The target is a toxin from the Bacteroidota/Chlorobiota group, or possibly one domain of it: MAEYKLTNKAVEDISKIWDYTFEVWSENQADKYYDELISNCQEIAENPDLRKSYEGISKQLLGMKANRHIIFYRTLSESYVEITRILHERMDLKKRITE

The starting binder is a nanobody of 120 residues: QVQLVESGGGLVQAGGSLRLSCAASGFTFGRSYLGWYRQAPGKQRELVAAIIPRRKGYYADFVEGRFTISRGNAKNTVYLQMNSLSVEDTAVYYCATFLVRSNFSDEDYWGQGTQVTVSS

Folding the sequences together gives this model.
């Protein structure tokens, strides 16, 4: 069974995304986008090797684009991934990931 | 202005329970992230539990079902019910939130902390 977990920073990231979407759009849109991001995390766990490498930023780092965000992760085992960050594509990704 | 005030800490024997409270003001409480964090001497601050919309709660692995985060109903208060405490739970506990300014920026707000000490 393929599983994922969110790091503390990733939990904060997805929460900030929900808050922003709520403020700019609506509660319904925030809920929808949150569910979409969670669904993408499950898809990553099921197919971790078919995604883009971000090793230029951090060792073993992978990423999947989801709408305007990139879901960063690394593989802990064949059936277990760790979602490390969920960052807007226009952020300074290297700075945010290495801070 | 955003303010977070923790309370409910204290000295408790191992196996005992405490309920921590975080009183929040200066922002729209029901929509915002609020997390409980802890920091033991010489250790990095770590997430214990968080509450976000659509989820009842997120818990760090070390919680192992012993803690429950919840919101007060019509109050700007979040609780952390801590059961089956052990000496490893001794730390200063903080609540924290952040105010999102854009998809690119936010500000973190932290309470002053409340000490939890578990004796054996």
């Amino acid at each position: 069974m393929a599983e994922y977990k969110l790091t503390n920073k990733a939990v904060e990231d997805i929460s900030k995304i929900w808050d922003y979407t709520f403020e700019v759009w609506s509660e319904n849109q925030a809920d929808k986008y949150y569910d979409e991001l969670i669904s993408n995390c499950q898809e990553i766990a099921e197919n971790p090797d078919l995604r883009k490498s971000y090793e230029g930023i951090s060792k073993q780092l992978l990423g999947m684009k989801a709408n305007r965000h990139i879901i960063f992760y690394r593989t802990l085992s064949e059936s277990y991934v760790e979602i490390t960050r969920i960052l807007h594509e226009r952020m300074d990704l290297k700075k945010r990931i290495t801070e | 202005q955003v303010q977070l005030v923790e309370s409910g800490g204290g000295l408790v024997q191992a196996g005992g329970s405490l309920r921590l409270s975080c009183a929040a003001s200066g922002f729209t409480f029901g929509r915002s992230y609020l997390g409980w964090y802890r920091q033991a001497p010489g250790k990095q601050r770590e997430l214990v539990a968080a509450i976000i919309p659509r989820r009842k709660g997120y818990y760090a692995d070390f919680v192992e079902g012993r803690f429950t985060i919840s919101r007060g109903n019509a109050k700007n208060t979040v609780y952390l019910q801590m059961n089956s405490l052990s000496v490893e739970d001794t730390a200063v506990y903080y609540c924290a939130t952040f105010l999102v300014r854009s998809n690119f920026s936010d500000e973190d707000y932290w309470g002053q902390g409340t000490q939890v000490t578990v004796s054996s």

The site is largely helical, combining the target's aromatic Trp18, Tyr20 and Tyr34 with its charged Glu12, Lys16, Asp19 and Asp31. Strand and loop residues, including His88 and Met91, complete it. Every structure and outcome here is computed, and none is confirmed by experiment. Each trial alters the best design so far, called the incumbent.

Is the variant with Tyr58 to Arg and Ser102 to Arg predicted to be the better binder? No, it is predicted to be worse. The substitutions add positive charge to CDR2 and CDR3, but neither design can be placed reliably on the toxin, so contacts offer no explanation.

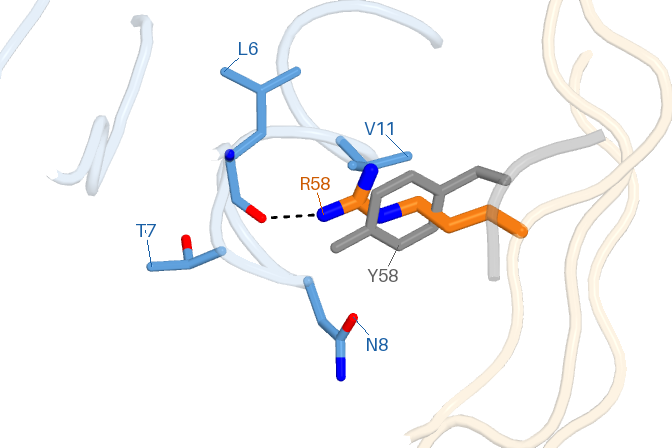
Tyr58 to Arg is shown with the old side chain gray, the new one orange, and target Leu6, Thr7, Asn8 and Val11 blue. Throughout, dashed lines are the polar contacts of just the one model drawn; the text counts only contacts that most of the models share.

Does pairing Tyr58 to Gln with Asn103 to Gly sacrifice binding strength? Yes, predicted strength falls. An aromatic ring goes and CDR3 may loosen, but the binding geometry stays uncertain, as does the cause.

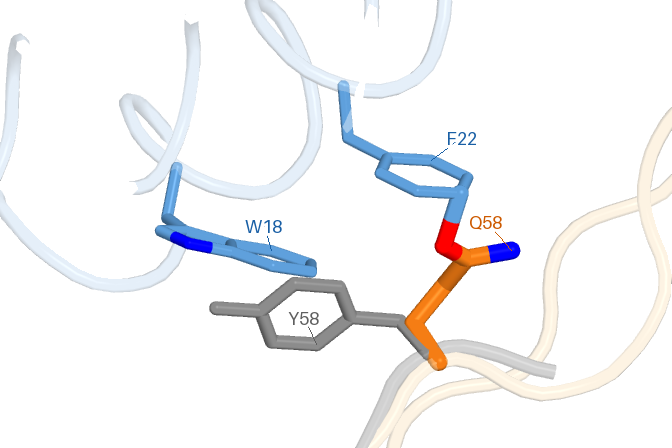
Tyr58 to Gln appears with target Trp18 and Phe22, the old binder overlaid on the new pose.

Would Ile52 to Ser with Val100 to Tyr make a stronger or a weaker candidate? Weaker, the prediction suggests, again with no dependable structure to interpret. The starting design remains the incumbent.

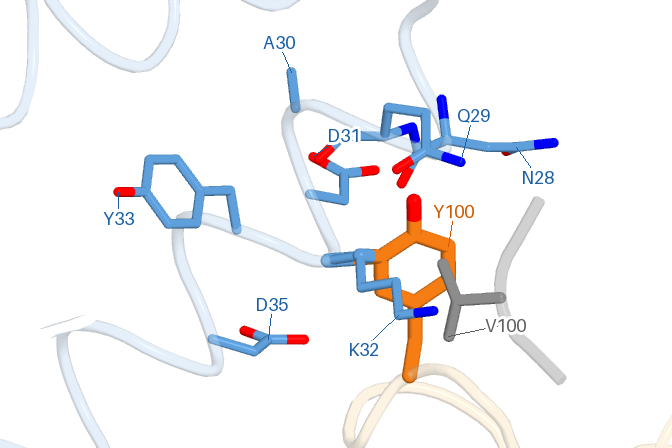
Val100 to Tyr appears with target residues including Asp31, Lys32 and Tyr33, the old binder overlaid on the new pose.

Is the Asp108 to Trp variant predicted to bind better? Yes, far better, and it becomes the incumbent. The nanobody now takes a defined position, with this CDR3 tryptophan lying against target Glu12 and Lys16. Its broad ring probably covers the carbon stretches of those side chains, whereas aspartate offers little surface and may be repelled by the glutamate.

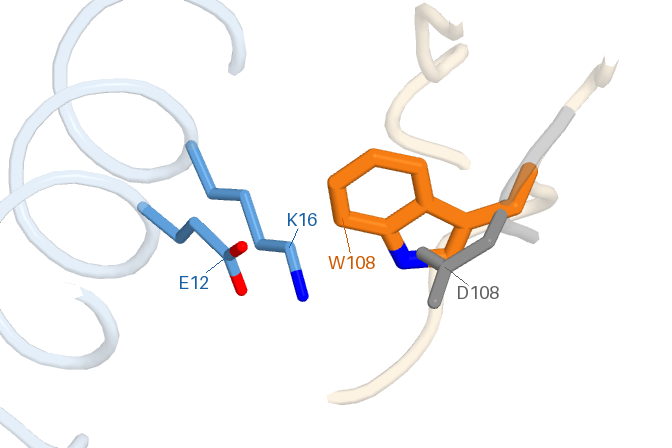
Asp108 to Trp is shown with target Glu12 and Lys16.

Do Pro53 to Ala and Arg54 to Tyr cost binding strength? No, predicted strength is about the same, and the incumbent stays. In CDR2, alanine keeps proline's contact with target Trp18 but loses Ser15. Tyrosine only grazes target Glu27, giving up arginine's packing and its salt bridges to Asp31 and Asp35. Neighbours may compensate, as binder Ile52 reaches target Ser15 and binder Arg55 pairs with target Asp31.

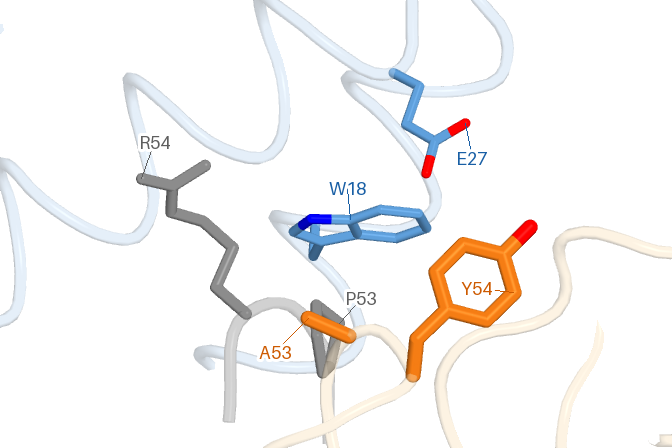
Arg54 to Tyr and Pro53 to Ala appear with target Trp18 and Glu27, the old binder overlaid on the new pose.

Would Asp106 to Glu strengthen or weaken binding? Neither; it is predicted to be equivalent and is not kept. Both acids rest against target Lys16 and form a salt bridge with it, so the extra length seems to add nothing.

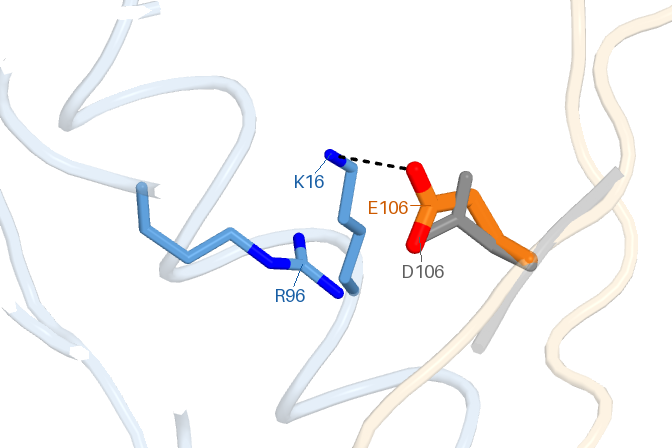
Asp106 to Glu is shown with target Lys16 and Arg96.

Are Tyr58 to Trp and Leu99 to Tyr expected to give a better binder? Yes, the prediction improves, and both join the incumbent. Trp58 retains contact with target Val11 but gives up tyrosine's hydrogen bonds to target Asn8 and the Leu6 backbone. Binder position 99 has no consistent target contact before or after. The larger ring may suit the nonpolar valine, or Tyr99 may support CDR3, but their contributions cannot be separated.

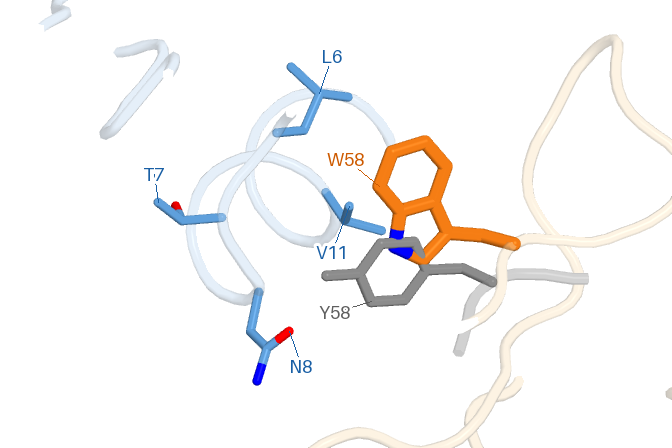
Tyr58 to Trp is shown with target Leu6, Thr7, Asn8 and Val11.

Does Ser102 to Ala give up binding strength? Yes, computed strength drops, so serine stays. Either residue only brushes target Tyr20, but binder Phe104 replaces binder Asn103 against that ring, and binder Pro53 loses its packing and backbone hydrogen bond with target Tyr34. The serine hydroxyl may act indirectly, through loop shape.

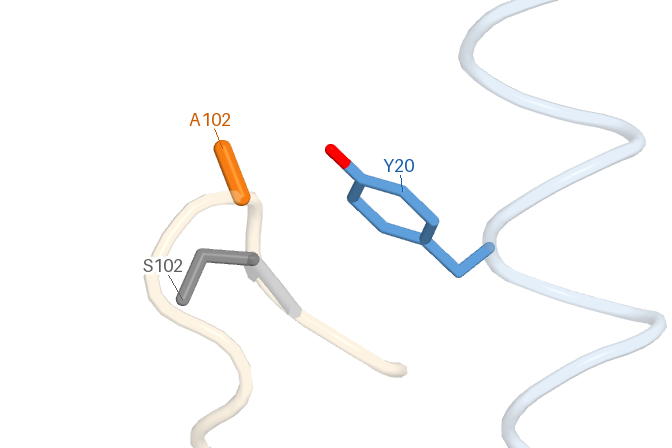
Ser102 to Ala is shown with target Tyr20.

Would the Val100 to Trp variant be a stronger or a weaker candidate? Weaker, by prediction, and it is dropped. Valine in CDR3 nestles among target Lys16, Asp19 and Tyr20. Tryptophan loses the Asp19 contact, which binder Phe98 picks up, suggesting that the big ring fits this spot less well.

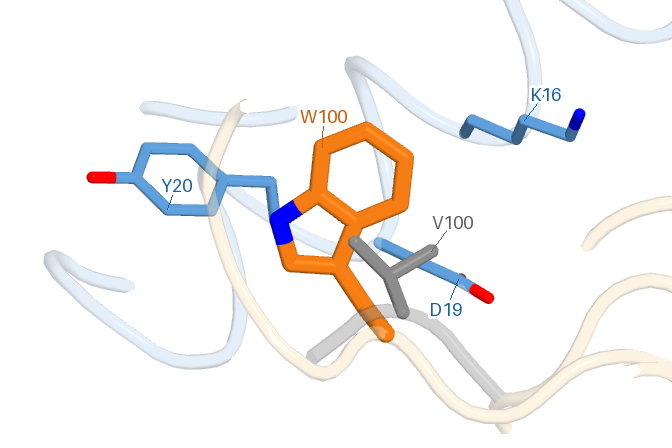
Val100 to Trp is shown with target Lys16, Asp19 and Tyr20.

Is Ser32 to Val with Trp108 to Val predicted to improve on the incumbent? No, it is predicted to be far worse, and the nanobody no longer has a reliable placement. In the incumbent, Ser32 of CDR1 touches target Trp18 and hydrogen bonds to target Asp19, while Trp108 covers target Glu12 and Lys16. Valine supplies neither a hydroxyl nor a broad ring, and either loss could be responsible.

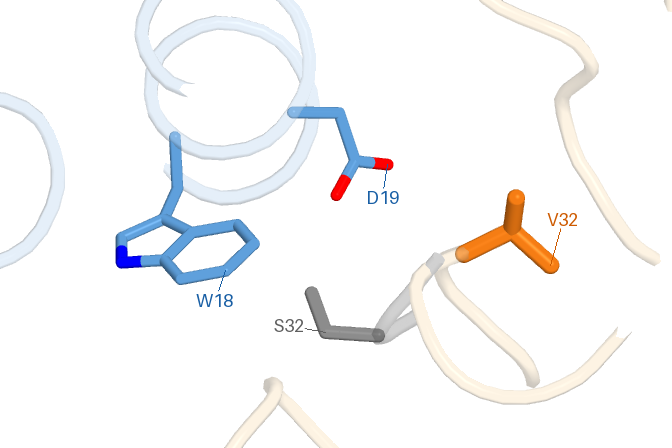
Ser32 to Val is shown with target Trp18 and Asp19.

Do Arg54 to Lys and Phe98 to Met sacrifice strength? Yes, modelled binding weakens, and neither is kept. Methionine preserves phenylalanine's contacts with target Ser15 and Lys16. Lysine, despite its charge, loses arginine's salt bridges to target Asp31 and Asp35. Binder Arg55 takes over the latter, but binder positions 53 and 54 both leave target Tyr34. That thinner packing may matter, though the methionine could also contribute.

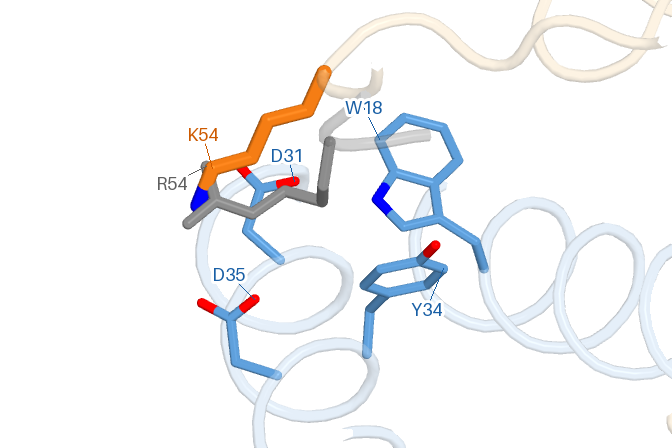
Arg54 to Lys is shown with target Trp18, Asp31, Tyr34 and Asp35.

Would Ile52 to Val with Arg55 to Ile bind more strongly or more weakly? Neither; the predictions are about level, and the incumbent stands. Valine still skims target Val11 and Ser15, and the new isoleucine skims target Tyr34. The original residues also touch only lightly, so there is probably little to lose.

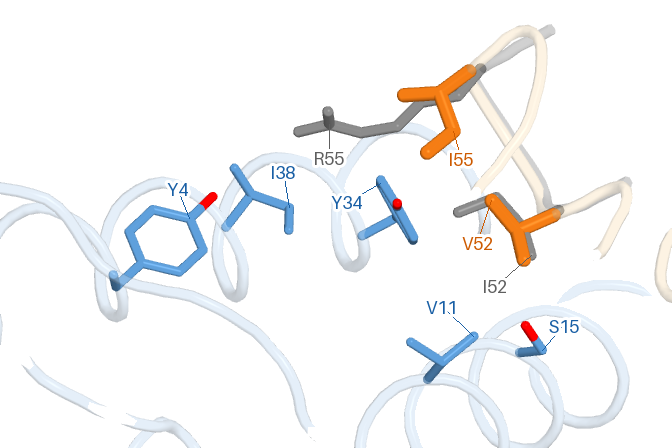
Ile52 to Val and Arg55 to Ile appear with target Tyr4, Val11, Ser15, Tyr34 and Ile38.

Is the variant with Ser32 to Gln and Phe98 to Lys predicted to be the better binder? No, it is predicted to be far worse, with no trustworthy geometry, and is discarded. Glutamine may be too long for serine's place by target Trp18 and Asp19. Lysine puts positive charge where phenylalanine meets target Ser15 and Lys16, which could cause repulsion. The trial does not distinguish these explanations.

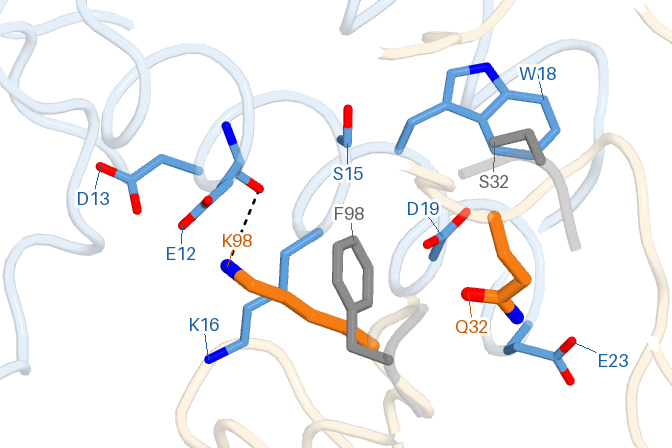
Phe98 to Lys and Ser32 to Gln appear with target residues including Ser15, Lys16, Trp18 and Asp19.

Does combining Pro53 to Ala with Asn103 to Glu cost strength? No, predicted strength improves, and both are carried forward. Glutamate keeps asparagine's packing against target Tyr20 and His88 and adds a hydrogen bond to the histidine, plausibly through its longer reach. Alanine stays against target Trp18 and Tyr34 but loses the Ser15 contact and the backbone hydrogen bond to Tyr34. Nearby, binder Ile52 settles onto target Ser15 and Tyr34, while binder Arg54 leaves target Asp31 and Tyr34 for Trp18. The new hydrogen bond could explain the gain, but neither substitution is tested alone.

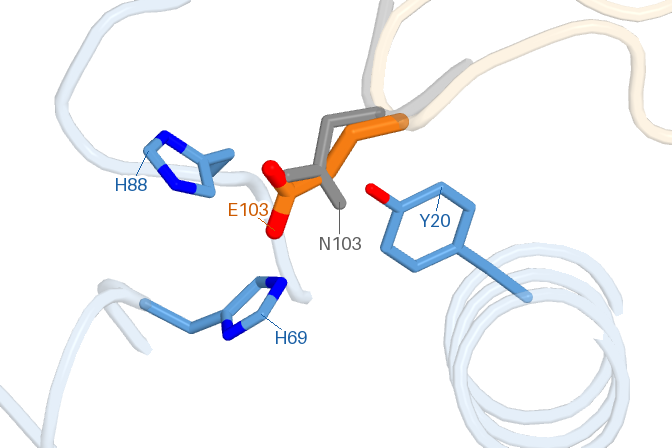
Asn103 to Glu is shown with target Tyr20, His69 and His88.

Would Asp106 to Glu make this incumbent a stronger or a weaker candidate? Neither; modelled binding is again equivalent, and aspartate stays. The salt bridge to target Lys16 persists, while contacts around target Trp18 and Tyr34 shuffle without evident benefit.

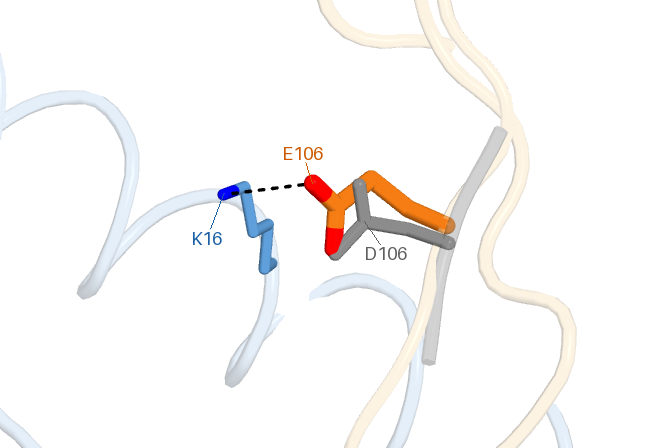
Asp106 to Glu is shown with target Lys16.

Is the Lys56 to Val variant expected to bind better? No, it is predicted to be comparable and is not adopted. Both side chains lean on target Tyr34, suggesting that this CDR2 contact depends on carbon surface more than charge.

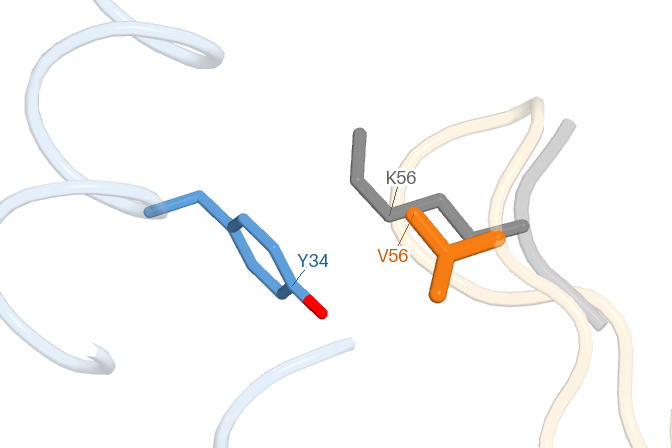
Lys56 to Val is shown with target Tyr34.

The best design overall is: QVQLVESGGGLVQAGGSLRLSCAASGFTFGRSYLGWYRQAPGKQRELVAAIIARRKGWYADFVEGRFTISRGNAKNTVYLQMNSLSVEDTAVYYCATFYVRSEFSDEWYWGQGTQVTVSS

It carries Pro53 to Ala, Tyr58 to Trp, Leu99 to Tyr, Asn103 to Glu and Asp108 to Trp. It is predicted to bind far better than the start, with moderate confidence in the modelled interface.

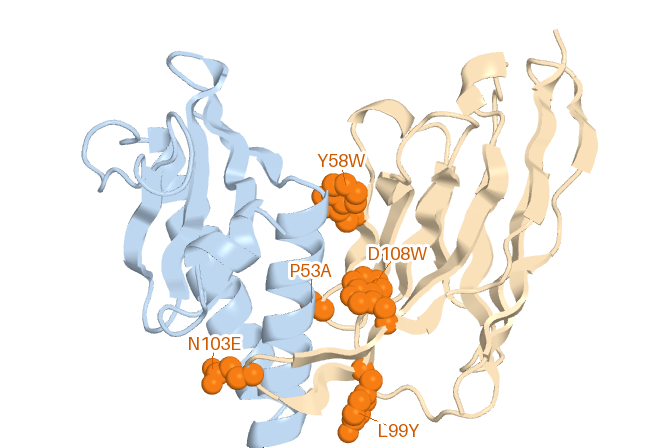
The final complex shows the target in pale blue, the binder in pale orange and the side chains that differ from the start as orange spheres.

What does this target want from a binder? Most clearly, the predictions favor tryptophan over aspartate at binder position 108, against target Glu12 and Lys16. Around that same lysine, the best design places an aromatic Phe98, a compact Val100 and an acid of either length at 106. Its small, polar Ser32 hydrogen bonds to target Asp19, and its Phe104, never varied, meets target His88, Arg90 and Met91.

The predictions also favor two pairs in the binder: Trp58, on target Val11, together with Tyr99; and Glu103, bonded to target His88, together with Ala53. CDR2 covers target Trp18 and Tyr34 and offers arginines to nearby acids, while tolerating the aliphatic replacements tried at 52, 55 and 56. In the binder, the predictions argue against tryptophan at 100 and alanine at 102 and, on the evidence of paired substitutions only, against larger residues at 32, lysine at 54 or 98, and valine at 108.